# Mutating an antibody against a DprA winged helix protein

The target is a DprA winged helix domain-containing protein from unclassified Nitrospira.

Target sequence (residues named without a prefix): MREHKPITGQILESLQGSSECEFETLVTRLPQFTWLELNAEVSRLSRLGEITITRGVGTYTIKSTAVPH

Starting antibody Fv (heavy chain H: and light chain L:, each numbered sequentially): VH: EVQLVQSGAEVKKPGSSVKVSCKASGGIFSDYALSWVRQAPGQGLEWMGGILPFIGLANYAQKFQGRVTITADESTSTAYMELSSLRSEDTAVYYCARYGSDDDSQASWGQGTLVTVSS VL: NFMLTQPHSVSESPGKTVTISCTRSSGSIGLYSVYWYQQRPGSAPTTVIYRDSNRPSGVPDRFSGSIDSSSNSASLTISGLKTEDEADYYCQSDDPKKLTVVFGGGTKLTVL

The two are predicted to dock like this:
Amino acid sequence: MREHKPITGQILESLQGSSECEFETLVTRLPQFTWLELNAEVSRLSRLGEITITRGVGTYTIKSTAVPH
Amino acid sequence: EVQLVQSGAEVKKPGSSVKVSCKASGGIFSDYALSWVRQAPGQGLEWMGGILPFIGLANYAQKFQGRVTITADESTSTAYMELSSLRSEDTAVYYCARYGSDDDSQASWGQGTLVTVSS
Amino acid sequence: NFMLTQPHSVSESPGKTVTISCTRSSGSIGLYSVYWYQQRPGSAPTTVIYRDSNRPSGVPDRFSGSIDSSSNSASLTISGLKTEDEADYYCQSDDPKKLTVVFGGGTKLTVL
Repeated sequence: MREHKPITGQILESLQGSSECEFETLVTRLPQFTWLELNAEVSRLSRLGEITITRGVGTYTIKSTAVPH
Repeated sequence: EVQLVQSGAEVKKPGSSVKVSCKASGGIFSDYALSWVRQAPGQGLEWMGGILPFIGLANYAQKFQGRVTITADESTSTAYMELSSLRSEDTAVYYCARYGSDDDSQASWGQGTLVTVSS
Repeated sequence: NFMLTQPHSVSESPGKTVTISCTRSSGSIGLYSVYWYQQRPGSAPTTVIYRDSNRPSGVPDRFSGSIDSSSNSASLTISGLKTEDEADYYCQSDDPKKLTVVFGGGTKLTVL
């Protein structure tokens, strides 16, 4: 287990399993962080391959990137 | 050190539009969120909106809905705020601010851009 | 919609301690992070407190932030006041349902 900043660990914990969630849902789950901070970290985690983003018109969804078993 | 450098002061006529730029250095541009905040002379800070550069999705304060457009260009590490249908009460200093998830990068502010709206 | 209410001004003598309040009009202050900014005349704001009580690097430990759930308010406390602390101070919190950000009205601190 890698040490994460609290924001990182809480995002990844919130996405456990293969369920995807909309960004707005993530913001509601983690109100201790501003939505700007959450989006910055989601963007970073996507760049690093830890999560996958699926874009829509004016929205996006997120899920943890699973390593194939 | 993170630096946000904004475009120069502008003088505009009522009814026109202004587009202020904010060029970021330091870090990876798409790892940060950006917001725009304005301050009329002698007044407090007023949040206008923010953008998520990676996704290109912007959110705006209700007061500015329909008049403000915030965009970002990852290739130049630059964010933009365009305010249309300018009025004299839009005279203000416009700041960009960059938010990261890093403890030391919680907010960095640009130097501000004075926009003066007068006939 | 919610507001963050700050006193218009506060004053205190050098070496003393001042507390600036930031009261949230609806929703619990303790559920949403509070940020504090310092703005000296003619300058851009700078962050002095993030996520309720944390200091960025370079901010003196005489600046502290706290939350009081019973009054639904956040506080910025500055001990050992110095003349260079004379500035405007703003609190900030977000509205996660609307994906917007709210600033308090600002407090002018005078160090007499």

All structures and binding outcomes here are computational estimates, and none has been measured.

## CDR-H2 and the target helix around A40

Step 1 examines H:F54L/H:I55V/L:S33G, and predicted binding is about level with the start. Beforehand, H:F54 rests against the target's S46 and I53, H:I55 meets I53 and Y60, and L:S33 hydrogen-bonds to the Q32 backbone. The variant cannot be placed reliably, so contacts cannot explain the tie. The start remains the parent sequence, the best design so far.

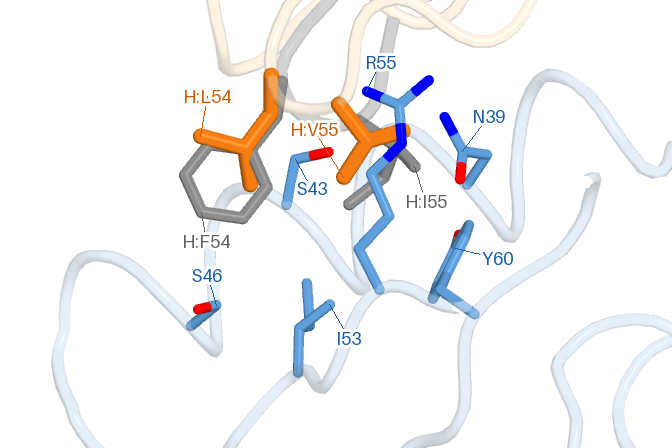
H:I55V and H:F54L, with old side chains gray, new ones orange, and target residues including S46, I53 and Y60 blue. The close-ups each come from a single predicted structure, whose polar contacts are dashed; some don't hold up in repeat predictions, and the text doesn't count them.

Step 2 brings us to H:A33S/H:I55V, which is predicted to help binding and becomes the parent sequence. H:S33 keeps alanine's contact with L36 and adds hydrogen bonds to the L36 and A40 backbone, a plausible benefit of a small hydroxyl beside a helix. H:V55 holds I53 but loses Y60, while H:L52 gains S43. Neither mutation can be credited alone.

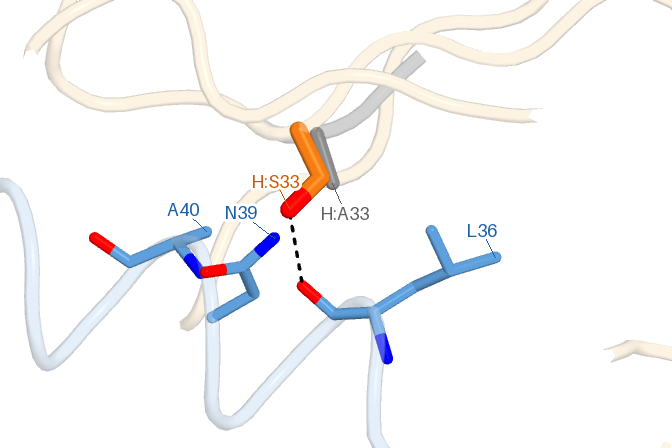
H:A33S beside target residues L36, N39 and A40.

With H:D31N/H:Y99K/H:D102L in step 3, predicted affinity decreases. The mutations remove the charge that H:D31 pairs with R47 and put a charged lysine where H:Y99 meets hydrophobic L36; H:D102 has no lasting contact to lose. Either of the first two could be costly, but the variant's placement is uncertain.

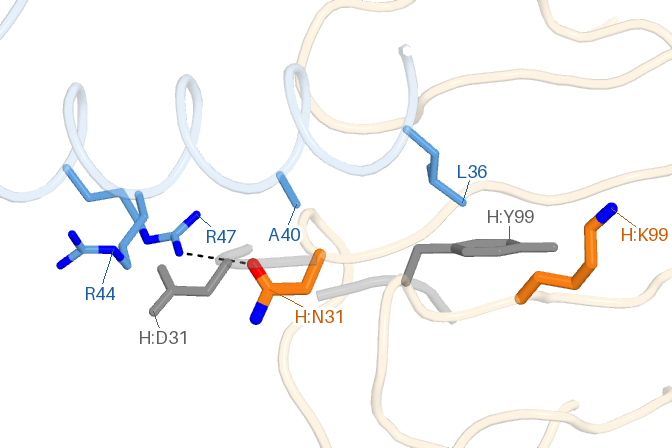
H:D31N and H:Y99K with target residues L36, R44 and R47.

Step 4 tests H:S33I/H:G100M/H:S101D, and the result is a large predicted loss. In the parent sequence, H:S33 bonds to the helix backbone, H:G100 grazes E37 and A40, and H:S101 hydrogen-bonds to E41. No dependable structure emerges, so crowding of the helix and repulsion between H:D101 and E41 remain inferences.

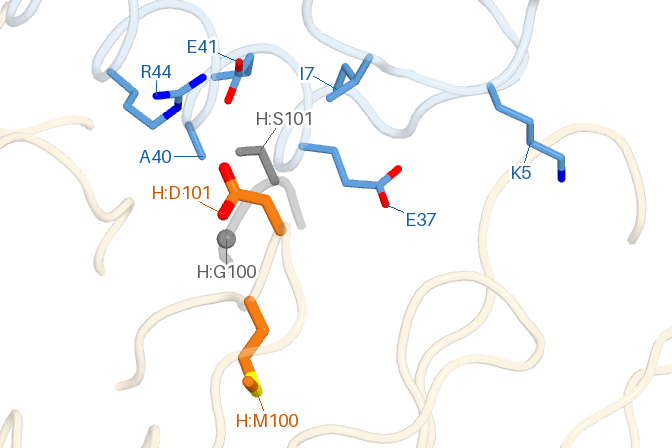
H:S101D and H:G100M near target residues E37, A40 and E41.

For step 5, consider H:F54L/H:N59L/L:Y35S, which leaves predicted binding about unchanged and is not kept. H:L54 trades S46 and R47 for S43, and H:L59 sits more firmly against W35. L:S35 loses tyrosine's contact with T34 and its hydrogen bond to E37. Contacts also shift elsewhere, and gains may offset losses.

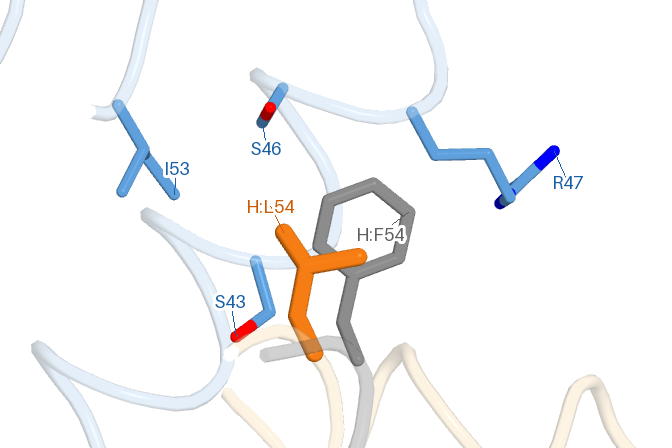
H:F54L among target residues S43, S46, R47 and I53.

Step 6 introduces H:L52N/H:L57I/L:P96V; computed affinity increases, and this becomes the parent sequence. H:N52 keeps N39, a suitably polar neighbour, while giving up S43 and Y60. H:I57 leaves R55 to lie along G58, T59 and Y60, and L:V96 settles against V27, which proline only brushes. H:N59 gains W35 as L:V101 loses L36. A better overall fit may explain the gain.

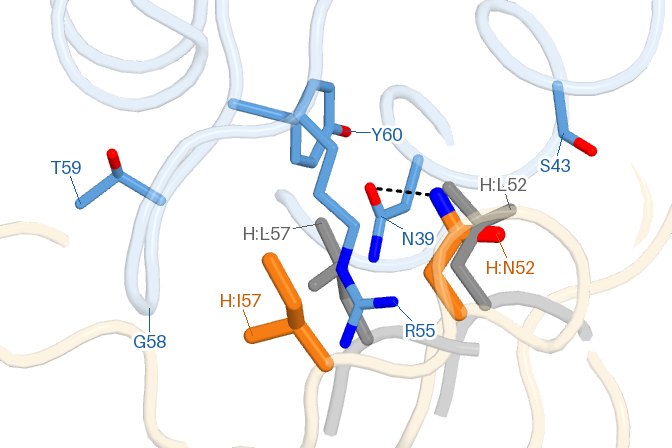
H:L52N and H:L57I with target residues N39, G58, T59 and Y60.

## The target's P31–W35 stretch and acidic side chains

Step 7 examines H:G56Q/L:Y32V/L:S33A, and the result is a predicted gain that makes it the parent sequence. H:Q56 forms a backbone hydrogen bond with R55, where glycine has no stable contact. L:V32 mostly withdraws from P31, while L:A33 exchanges serine's bond to Q32 for a backbone-to-backbone bond with P31 and contacts with F33 and T34. Elsewhere, H:F54 meets R47, H:I57 regains R55 and L:V101 regains L36, suggesting that the loops seat more closely.

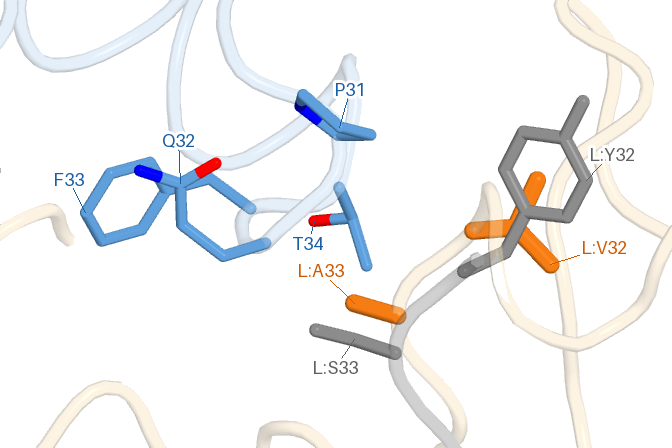
L:S33A and L:Y32V along target residues P31, Q32, F33 and T34.

Step 8 turns to H:S30T/H:S101R/L:L99I, which makes little predicted difference and is set aside. H:R101 replaces a hydrogen bond to E41 with a salt bridge, but approaches the positive K5 and R44, perhaps cancelling the benefit. L:I99 swaps F23 for V27 while keeping E24 and W35. H:T30, like serine, only skims S43.

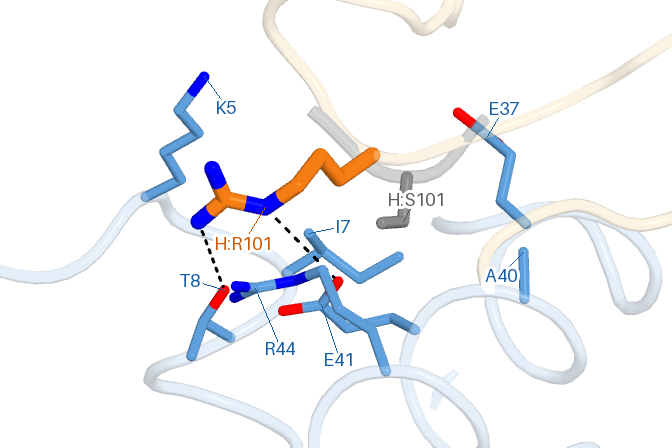
H:S101R near target residues K5, E41 and R44.

With L:Y35L/L:L99D in step 9, modelled affinity falls. L:L35 still touches T34 but lacks the hydroxyl that bonds to E37. L:D99 loses leucine's contacts with F23 and W35 and sets a negative charge beside E24. Both seem poorer chemical matches.

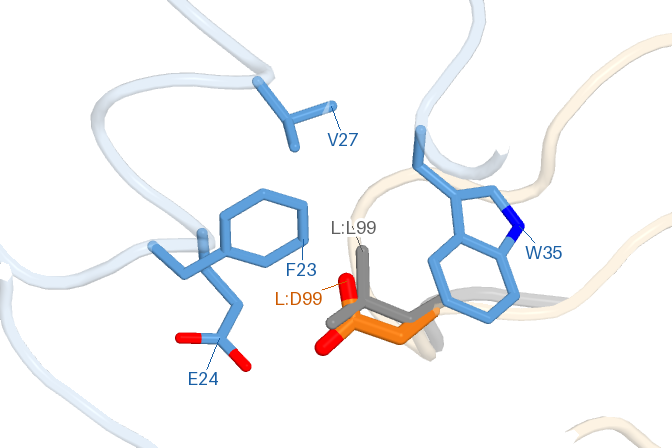
L:L99D with target residues F23, E24, V27 and W35.

Step 10 tests H:V55L/H:Y99W/L:L31I and finds a predicted loss. H:L55 retains I53 and Y60 but lacks the backbone bond that H:V55 now makes with R55, and H:F54 loses R47. H:W99 meets L36 just as tyrosine does, and L:I31 fits closer to P31. A disturbed CDR-H2 loop is one possible cause.

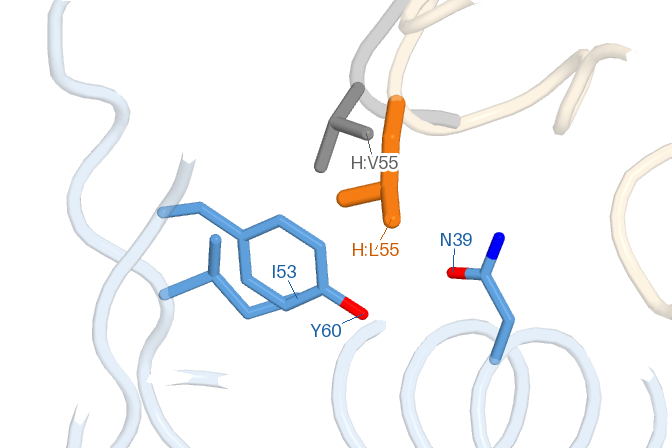
H:V55L beside target residues N39, I53 and Y60.

## Around the target's R47, E37 and W35

Take H:I28D/H:G100H/L:V101F as step 11: it is predicted to hurt binding greatly. Yet H:D28 adds a salt bridge to the existing R47 contact, and L:F101 reaches T34 as well as W35 and L36. H:H100 only grazes E37, as glycine does. These contacts do not explain the drop.

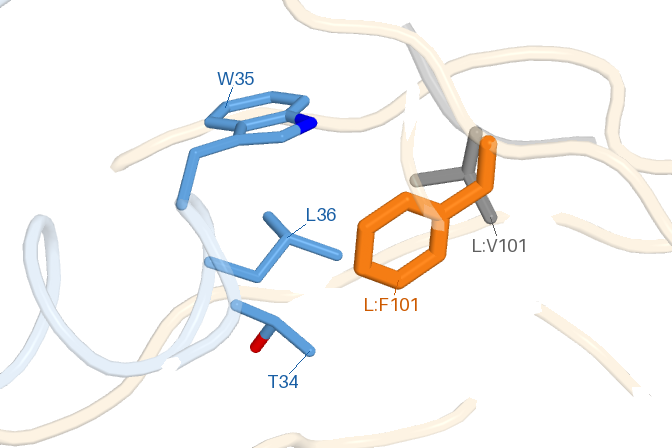
L:V101F with target residues T34, W35 and L36.

Step 12 makes H:D31M/H:Y99W/L:R51Y; predicted affinity decreases sharply. H:M31 lies against R44, R47 and L48 without aspartate's salt bridge to R47. L:Y51 offers E37 a hydrogen bond in place of arginine's salt bridge, and H:W99 stays on L36. The lost charge pairs may matter most, even though H:S30 and H:E74 pick up bonds to R47.

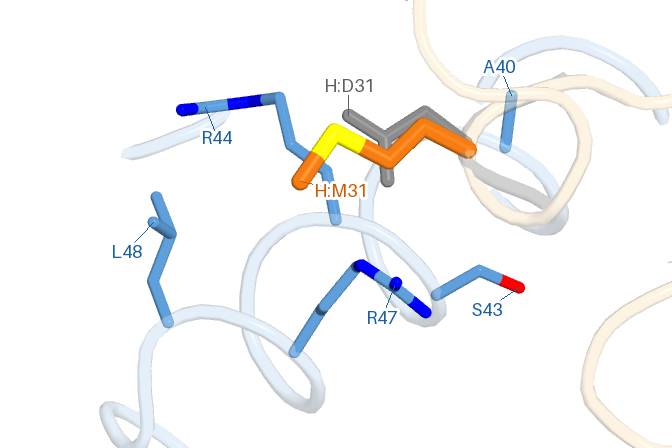
H:D31M near target residues R44, R47 and L48.

Step 13 examines H:I28S/L:T100Y, and the result is a large computed loss. The short H:S28 scarcely reaches R47, against which isoleucine rests, and L:Y100 loses threonine's backbone hydrogen bond with W35. H:F54 also leaves R47 and H:I57 leaves R55, so the disturbance appears to spread.

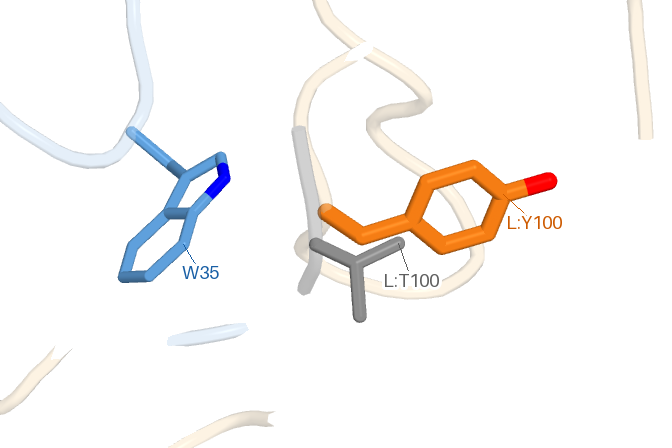
L:T100Y beside target residue W35.

Step 14 concerns H:L34I/H:S105P/L:V32Y, which leaves expected binding about the same and is not carried forward. H:P105 loses serine's hydrogen bond to E37 and L:V101 loses L36, while L:Y32 restores contact with P31, possibly in compensation. Neither H:L34 nor H:I34 steadily engages the target.

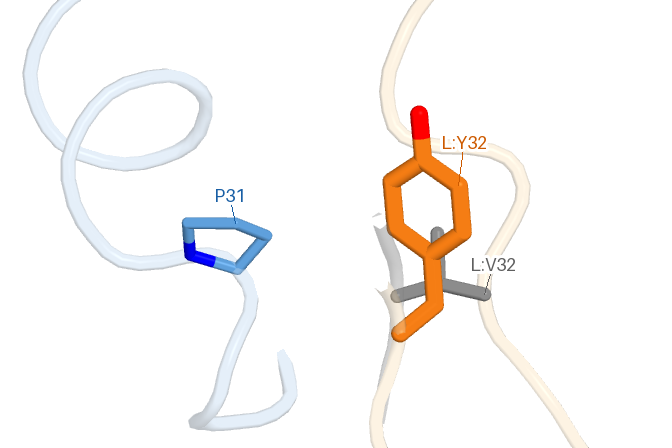
L:V32Y beside target residue P31.

With H:I28Q/L:D94V in step 15, predicted affinity decreases. H:Q28 keeps the contact with R47. L:V94 still touches T34 and W35, but its nonpolar side chain cannot make aspartate's hydrogen bond to the W35 backbone. That loss may contribute, as may H:Q56 and H:I57 releasing R55, although H:F54 gains a backbone bond there.

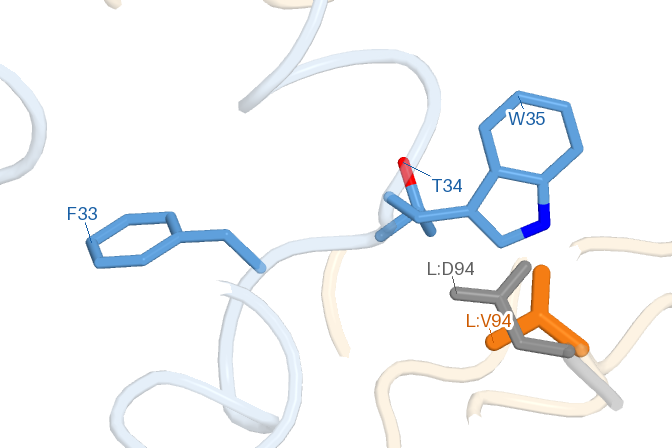
L:D94V with target residues F33, T34 and W35.

Step 16 tests H:D31Q/H:G100H/L:R51F, and predicted binding falls far below that of the parent sequence. H:Q31 stays against R44 and R47, and L:F51 meets R2, Q32 and F33, but the salt bridges to R47 and E37 are gone. Step 12 also loses both, which suggests they matter. H:H100 only brushes E37, yet it also appears in step 11 and may share the blame.

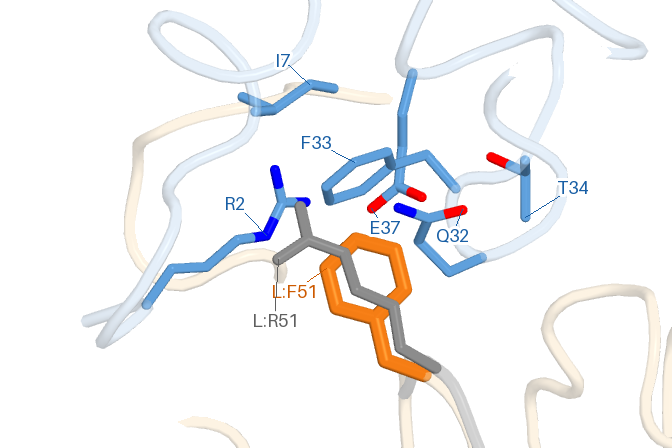
L:R51F among target residues R2, Q32, F33 and E37.

## The whole interface

The best design is the parent sequence from step 7, carrying H:A33S/H:L52N/H:I55V/H:G56Q/H:L57I/L:Y32V/L:S33A/L:P96V. It is predicted to bind far better than the start, with moderate confidence in the modelled interface.

Final sequence: VH: EVQLVQSGAEVKKPGSSVKVSCKASGGIFSDYSLSWVRQAPGQGLEWMGGINPFVQIANYAQKFQGRVTITADESTSTAYMELSSLRSEDTAVYYCARYGSDDDSQASWGQGTLVTVSS VL: NFMLTQPHSVSESPGKTVTISCTRSSGSIGLVAVYWYQQRPGSAPTTVIYRDSNRPSGVPDRFSGSIDSSSNSASLTISGLKTEDEADYYCQSDDVKKLTVVFGGGTKLTVL

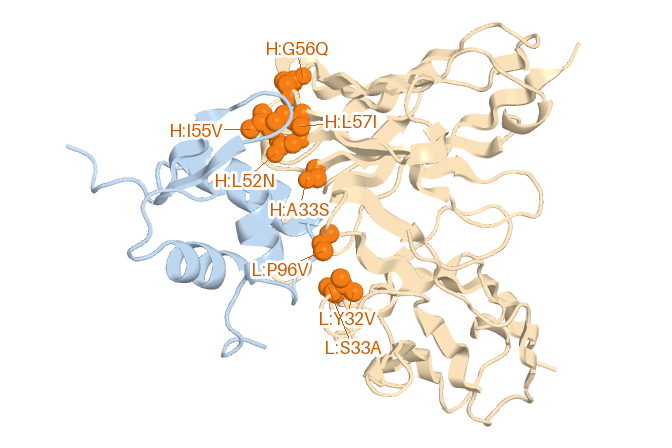
The final complex, with the target pale blue, the binder pale orange and side chains that differ from the start as orange spheres.

Because every step combines mutations, preferences at single positions are inferences. Along the target helix, the predictions favor complementary charges, with H:D31 facing R47 and L:R51 facing E37. They also favor compact polar side chains: H:S33 against the backbone, H:N52 bonding to N39 and S43 in the final model, and H:S101 bonding to E41. L:Y35 offers a hydroxyl to E37, while L:D94 and L:T100 hold W35 through hydrogen bonds involving backbone atoms.

Around these bonds, the predictions favor modest hydrophobic side chains: H:V55 and H:I57 by Y60, L:A33 against the P31–T34 loop, L:V96 on V27, and L:L99 and L:V101 around W35. Aromatic H:W47, H:F54 and H:Y99 cover W35, I53 and L36 respectively.

They disfavor designs that remove both salt bridges, put an acid beside E24 or E41, enlarge H:G100, replace H:I28 with a polar residue, or give up the hydrogen bonds at W35. Extra contacts from a larger side chain do not by themselves bring better predicted binding.